Designing a minibinder for a Helicobacter bilis nuclease domain protein

The target is a Phage-Barnase-EndoU-ColicinE5/D-RelE-like nuclease domain-containing protein from Helicobacter bilis, possibly just one domain of it.

Target sequence: MILNGRDFSKSFEVMRAEIEARIGIKPIKEFGTNYAEHYHSGETAIVKLINEAQAHKESGVKGEFSGQVAGAFHRKELGDIDLVWGEVQGSGQQAKGYGLAKIIEKHLNAGDFKAFGEGEAGLINAMSEIIGKGKVITQKSGRKTIIYHKHGQIFKMGLKQNWHGNPTENKWIITAYNDKES

Starting binder, 72 residues in two helices: QSFREMSPEERRAVAATLSRELAEFPRPYGRSLRRQIRRARRRGDVAGARRLENQLDSFRALNRLFHRVFRQ

Predicted starting complex, target first:
Amino acid sequence: MILNGRDFSKSFEVMRAEIEARIGIKPIKEFGTNYAEHYHSGETAIVKLINEAQAHKESGVKGEFSGQVAGAFHRKELGDIDLVWGEVQGSGQQAKGYGLAKIIEKHLNAGDFKAFGEGEAGLINAMSEIIGKGKVITQKSGRKTIIYHKHGQIFKMGLKQNWHGNPTENKWIITAYNDKES
Amino acid sequence: QSFREMSPEERRAVAATLSRELAEFPRPYGRSLRRQIRRARRRGDVAGARRLENQLDSFRALNRLFHRVFRQ
């Protein structure tokens, strides 16, 4: 991308790195590009990852999209919370994986977030409300879960602070869903 | 990768220069990107248009956040 004879495409990489250094965030390398420009901007962070994943799919480049927004969300009791695209295998209720990719395939597509609105808007509103208003509990494993009640339904968000047994600096969103009684 | 690590001072200097340049030219840069997006759409380049739209988003978001973080 050129303006006045300047190519600014490499500048984004440098600016992201400086933002990360200044705010003290260390993205998890396995989660891909950190779109640091959406730090503490969870709603736009969700949109960013969806749009980048779509662009990747349209590009025809081999491999799955990988990306994150470290510190996309923040809550005093939890600190910075990372939004990750993650991975998904399979479709619908059989989908397995983690992160936003799995949340969309398994839970958004099943209508889990209709109480918050339709489609992408419902997903964005749900994740924002759960994080902002939900009650934080600690499971027996030590893992944090956020529980949010709305319209007689229970919504949960799972947080993790490790990757394959290695500690991560921030908690990151592993899943979010409507906890239908089973 | 360790071989490409800038010192904190070098990184700050590069970032300050980039911040000044982006602050001086945010509207022309945005207009250029929007023009390129329109051209891509007119020729049916859906993938190119989306890539450029994502770049425009990054440009705008980086400009806003960088100024908030490094204003002082």

The site includes a largely nonpolar stretch (target M1, L3, F8, F12, M15, I19 and I23) and a polar one (target E37, H38, K48, N51, E52 and E58). All structures and binding effects here are model predictions, not experimental findings. Changes always refer to the binder, and each mutant is made from the running best and compared with it.

1. Q: Binder A47 rests against target E58, and L65 against target I19 and E37. What do A47G and L65Y do? A: Predicted affinity holds about level, and the starting design remains the running best. G47 only grazes target E58, while Y65 keeps target I19 but not E37. Both positions appear to have some latitude.

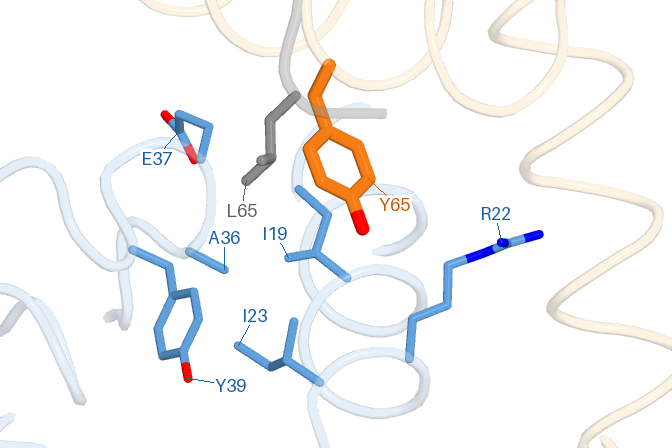
L65Y near target I19, R22, I23, A36, E37 and Y39, with the old side chain gray, the new one orange and target residues blue, as in all close-ups. Here and below, any dashes link polar atoms that lie close in one sampled model; the text follows the consensus of the predictions, so the two can differ.

2. Q: Binder F25 brushes target L3 and N4, while N54 hydrogen-bonds with target K48 and N51 and lies against E52. What follows from F25I and N54Q? A: Predicted affinity decreases sharply. The binder shifts, and I25 meets target F8, S11 and F12, but Q54 retains only target N51. The longer amide may fit this polar network poorly, though either change could be responsible.

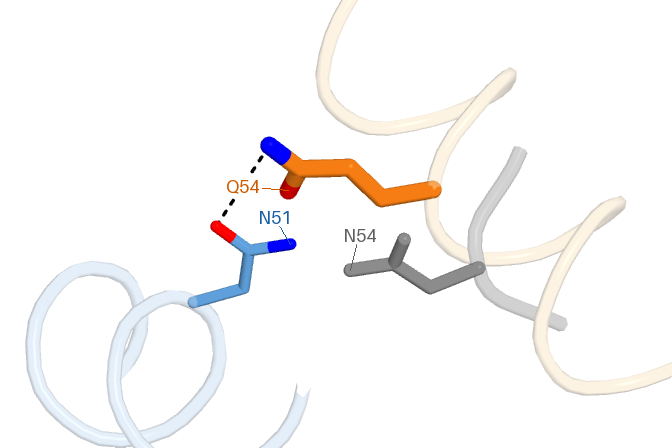
N54Q beside target N51, with the old binder laid onto the new pose.

3. Q: Binder R50 lies along target Q54 and A55 and forms a salt bridge with E58, while F59 contacts target F12. How does R50K with F59N fare? A: There is a large decrease in predicted affinity. K50 loses the bridge, N59 hardly reaches target F12, and binder N54 loses its bonds to target K48 and N51. Lysine may not replace arginine's broad charged tip, and asparagine is probably a poor neighbor for an aromatic ring.

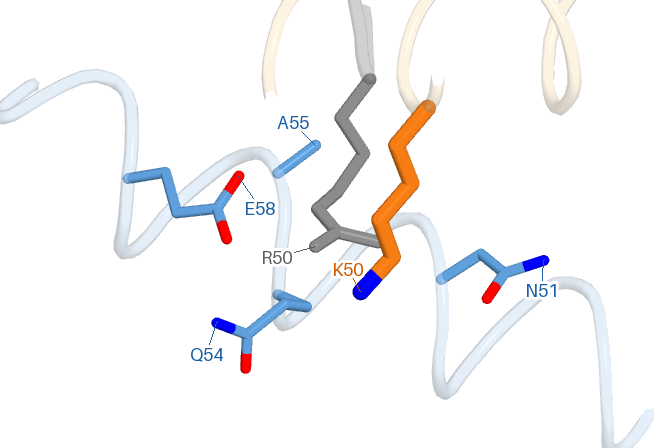
R50K with target N51, Q54, A55 and E58.

4. Q: Binder L22 touches target F8 and M15, and L62 touches target F12, M15 and E37. What happens with L22Q and L62K? A: Predicted affinity decreases. The binder adopts a different pose, with Q22 skimming target E37 and H38 and K62 forming a salt bridge with target E43. Polar replacements probably give up the benefit of burying leucines against a nonpolar surface.

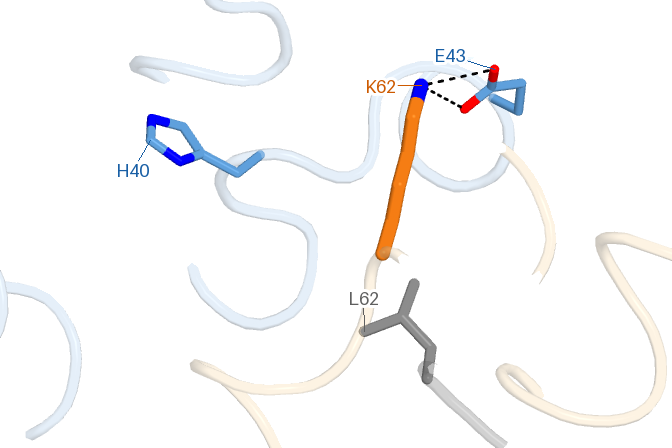
L62K with target H40 and E43, the old binder laid onto the new pose.

5. Q: Binder E21 forms a salt bridge with target R6, and L62 sits against target F12, M15 and E37. What about E21Y with L62K? A: Predicted affinity decreases steeply, and the model finds no reliable placement for the binder. Removing a charge pair and putting a charge among nonpolar residues are both plausible causes.

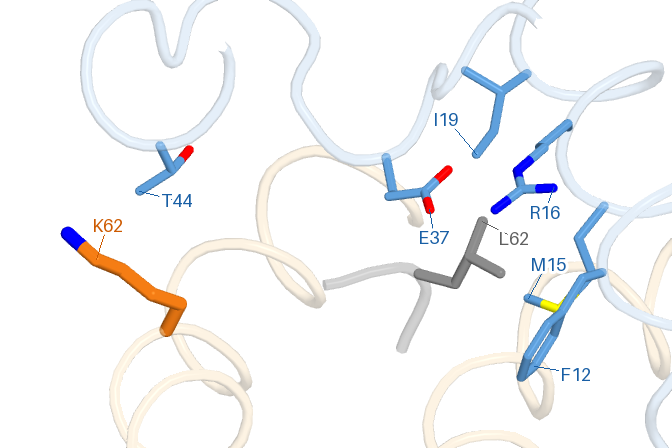
L62K with target F12, M15, R16, I19, E37 and T44, the mutant laid onto the earlier pose.

6. Q: Binder R50 pairs with target E58, and L65 contacts target I19 and E37. What do R50E and L65F bring? A: The decrease in predicted affinity is large, and the binding arrangement becomes uncertain. Since position 65 accepted tyrosine earlier, suspicion falls on E50, whose negative charge would be expected to repel target E58.

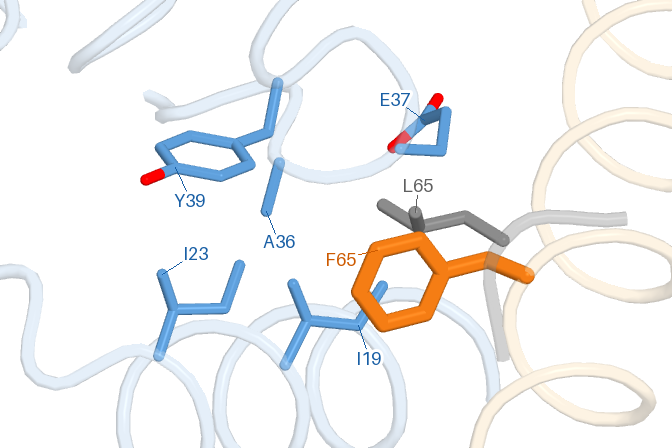
L65F near target I19, I23, A36, E37 and Y39.

7. Q: Binder S2 has no lasting contact, while V69 touches target R22 and I23 and bonds to R22 through its backbone. What do S2L and V69E do? A: Predicted affinity increases, and this mutant becomes the running best. L2 settles against target I23, E69 has no regular partner, and binder R68 gains a hydrogen bond to the backbone of target Y39. Leucine may take over covering target I23, but neither change is tested alone.

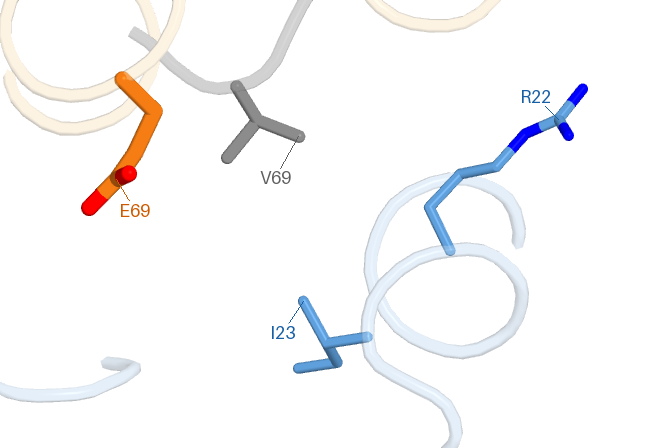
V69E beside target R22 and I23.

8. Q: Binder Q1 now touches target H40 and H74, and E10 has no consistent partner. What is the effect of Q1S and E10D? A: Predicted affinity is essentially unchanged, so neither change is kept. S1 loses the histidines, while D10 forms a salt bridge with target R22. The loss and gain may cancel, or both may matter little.

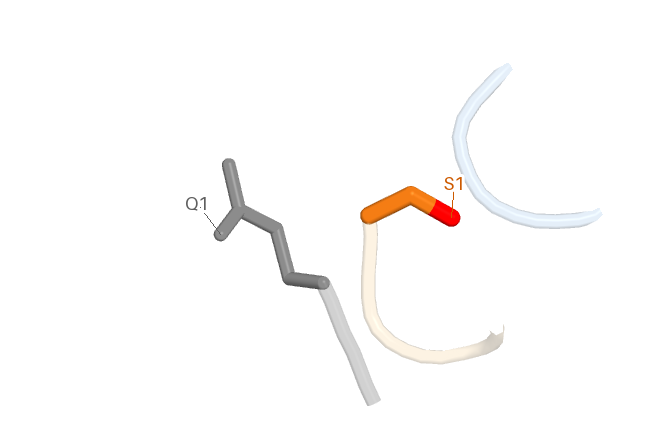
Q1S, with the old binder laid onto the new pose and no target residue near enough to draw.

9. Q: Binder P26 lies against target L3 and F8, and L62 against target F12, M15 and E37. How do P26W and L62R fare? A: Predicted affinity decreases greatly, with no dependable pose. Arginine, like lysine, probably suits the mostly nonpolar surroundings of position 62 badly, though the bulky tryptophan could also interfere.

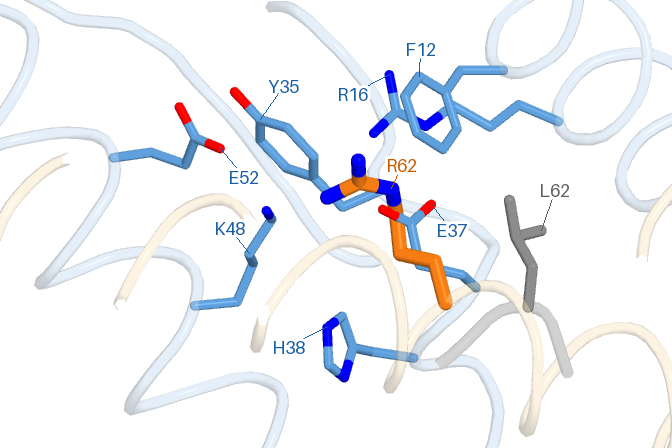
L62R with target F12, R16, Y35, E37, H38, K48 and E52, the mutant laid onto the earlier pose.

10. Q: Binder L22 contacts target M15, and Q55 contacts target M1. What comes of L22I and Q55F? A: Predicted affinity decreases. I22 keeps target M15, and F55 reaches target M1, F8 and F12, but binder Y29 and L33 lose target M1. The new ring may displace existing packing, or isoleucine's branching may suit the helix less well.

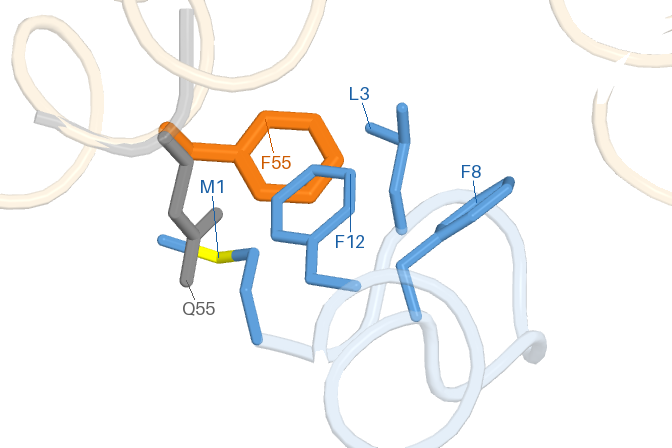
Q55F among target M1, L3, F8 and F12.

11. Q: Binder L18 touches target M15, while D57 hydrogen-bonds to target H38 and forms a salt bridge with K48. What do L18Q and D57H do? A: Predicted affinity stays about the same, and the running best stands. The binder shifts and Q18 loses contact, while H57 lies against target H38, T44, V47 and K48 and bonds to the T44 backbone. These contacts may make up for the lost salt bridge.

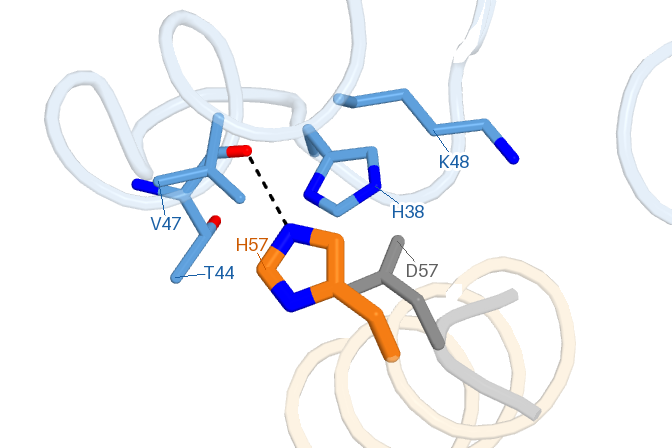
D57H with target H38, T44, V47 and K48.

12. Q: Binder Q1 touches target H40 and H74, and F59 touches target F12. What happens with Q1M and F59V? A: Predicted affinity increases, giving a new running best that also carries S2L and V69E. V59 keeps target F12. Binder M1 and F3 hydrogen-bond through their backbones to target R22, and binder R4 bonds to the backbone of target I23. A better-seated N-terminus may explain the gain, though the smaller, still nonpolar valine could contribute.

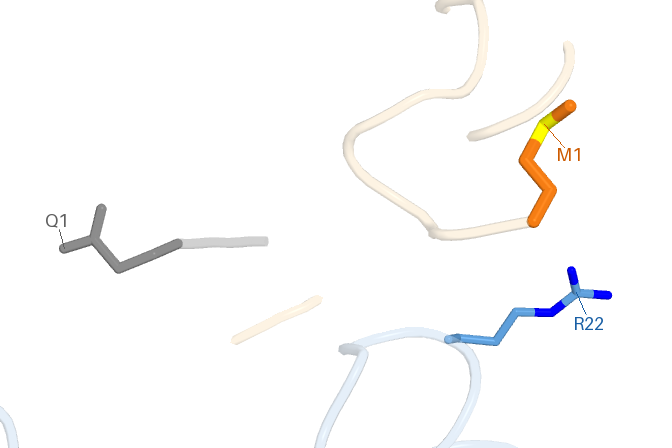
Q1M beside target R22, with the old binder laid onto the new pose.

13. Q: Binder F25 now nestles among target R6, F8, S11 and F12, while R51 has no stable contact. What follows from F25V and R51I? A: A large decrease in predicted affinity follows. V25 touches only target M15, and I51 meets target M1, which binder Y29 loses. Valine is probably too small to fill the ring's place.

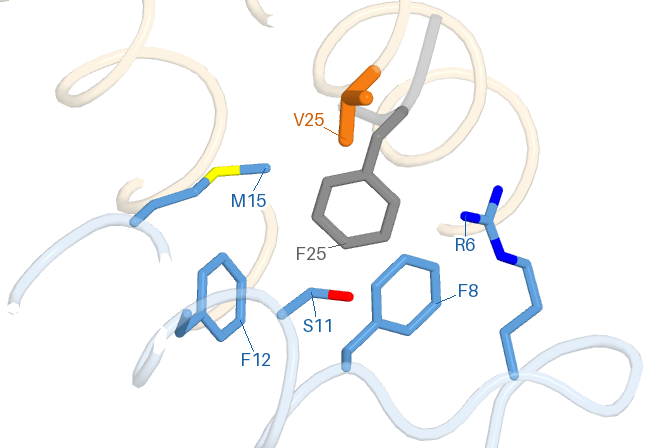
F25V with target R6, F8, S11, F12 and M15.

14. Q: Binder E21 now lies against target M15, and F25 against target R6, F8, S11 and F12. What about E21R with F25V? A: Predicted affinity decreases. R21 touches target V14 and M15, but V25 scarcely reaches target F8 and S11. Binder Y29 again loses target M1 and S9, suggesting that the ring at 25 also supports neighboring contacts.

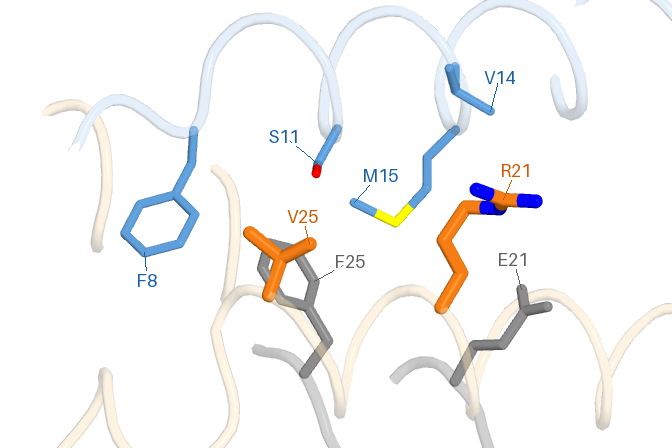
F25V and E21R with target F8, S11, V14 and M15, the old binder laid onto the new pose.

15. Q: Neither binder T17 nor E24 has a persistent target contact. What do T17D and E24A do? A: Predicted affinity barely moves, and the changes are not carried forward. D17 stays clear of the target, and A24 just brushes target F8. Both positions seem peripheral to binding.

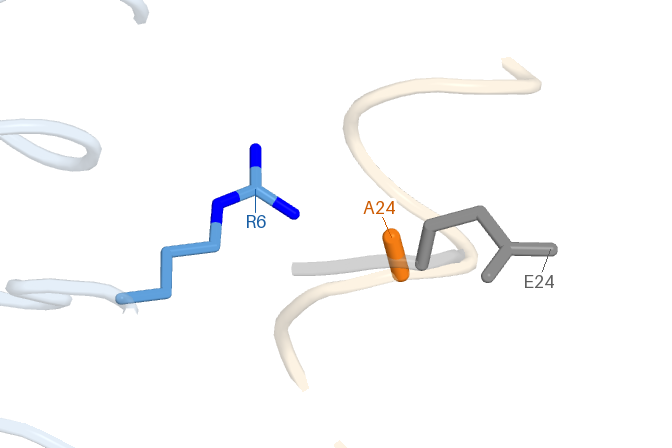
E24A near target R6.

16. Q: Binder F25 contacts target R6, F8, S11 and F12, while E53 has no steady partner. How do F25I and E53A fare? A: The mutant shows a decrease in predicted affinity. I25 touches target S11, F12 and M15 but misses R6 and F8. Since A53 makes no lasting contact either, losing the aromatic ring is the likelier cause.

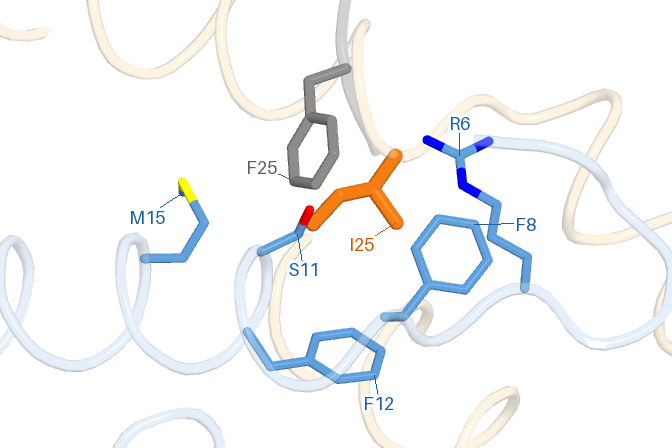
F25I with target R6, F8, S11, F12 and M15.

17. Q: Binder A61 touches target E37, and L62 touches target F12, M15, R16, I19 and E37. What do A61L and L62R bring? A: Predicted affinity decreases heavily, and the model cannot place the binder with confidence. Arginine would put a charge against nonpolar residues and near target R16, which is probably unfavorable. Crowding by L61 may add to the cost.

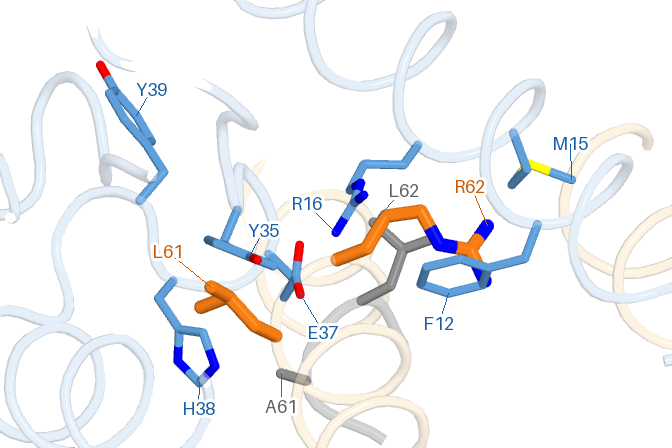
L62R and A61L with target F12, M15, R16, Y35, E37, H38 and Y39, the mutant laid onto the earlier pose.

18. Q: Binder L52 has no regular contact, while F70 rests on target I19, R22 and I23. What happens with L52I and F70K? A: The result is a steep decrease in predicted affinity. The binder shifts, neither new residue holds a contact, and binder M1 and F3 lose target R22. The ring probably covers the target isoleucines and helps seat the N-terminus, a job for which lysine is ill suited.

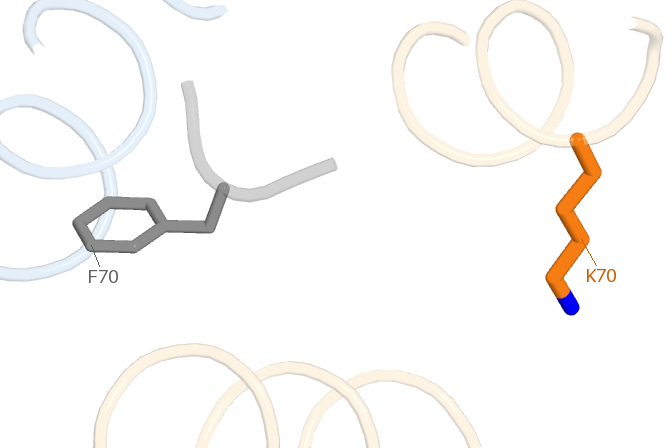
F70K, with the old binder laid onto the new pose and no target residue close enough to draw.

The overall best is mutant 12, carrying Q1M, S2L, F59V and V69E. Its predicted affinity is far higher than the starting design's, and its interface is modelled with confidence.

Final binder: MLFREMSPEERRAVAATLSRELAEFPRPYGRSLRRQIRRARRRGDVAGARRLENQLDSVRALNRLFHREFRQ

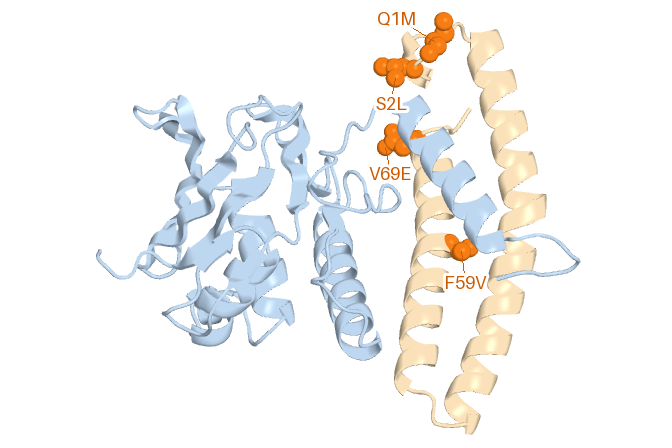
The final complex, with the target pale blue, the binder pale orange and side chains that differ from the start as orange spheres.

So what does this target want? Because changes come in pairs, each position's role is an inference. The predictions favor nonpolar cover for target F8, F12, M15, I19 and I23: aromatic rings at binder 25 and 70, leucines at 22 and 62, and a nonpolar residue at 59, where valine suffices. Binder Y29 extends this cover to target M1.

On the polar side, they favor binder R50 opposite target E58 and N54 against target K48, N51 and E52, along with an N-terminus that hydrogen-bonds to target R22 and I23. Binder positions 17, 18, 24, 47, 57 and 65 appear more forgiving.

The predictions argue against a positive charge at binder 62, lysine at 70, valine or isoleucine at 25, and lysine or glutamate at 50. They also suggest that a new contact is worth little if it disturbs the packing already in place.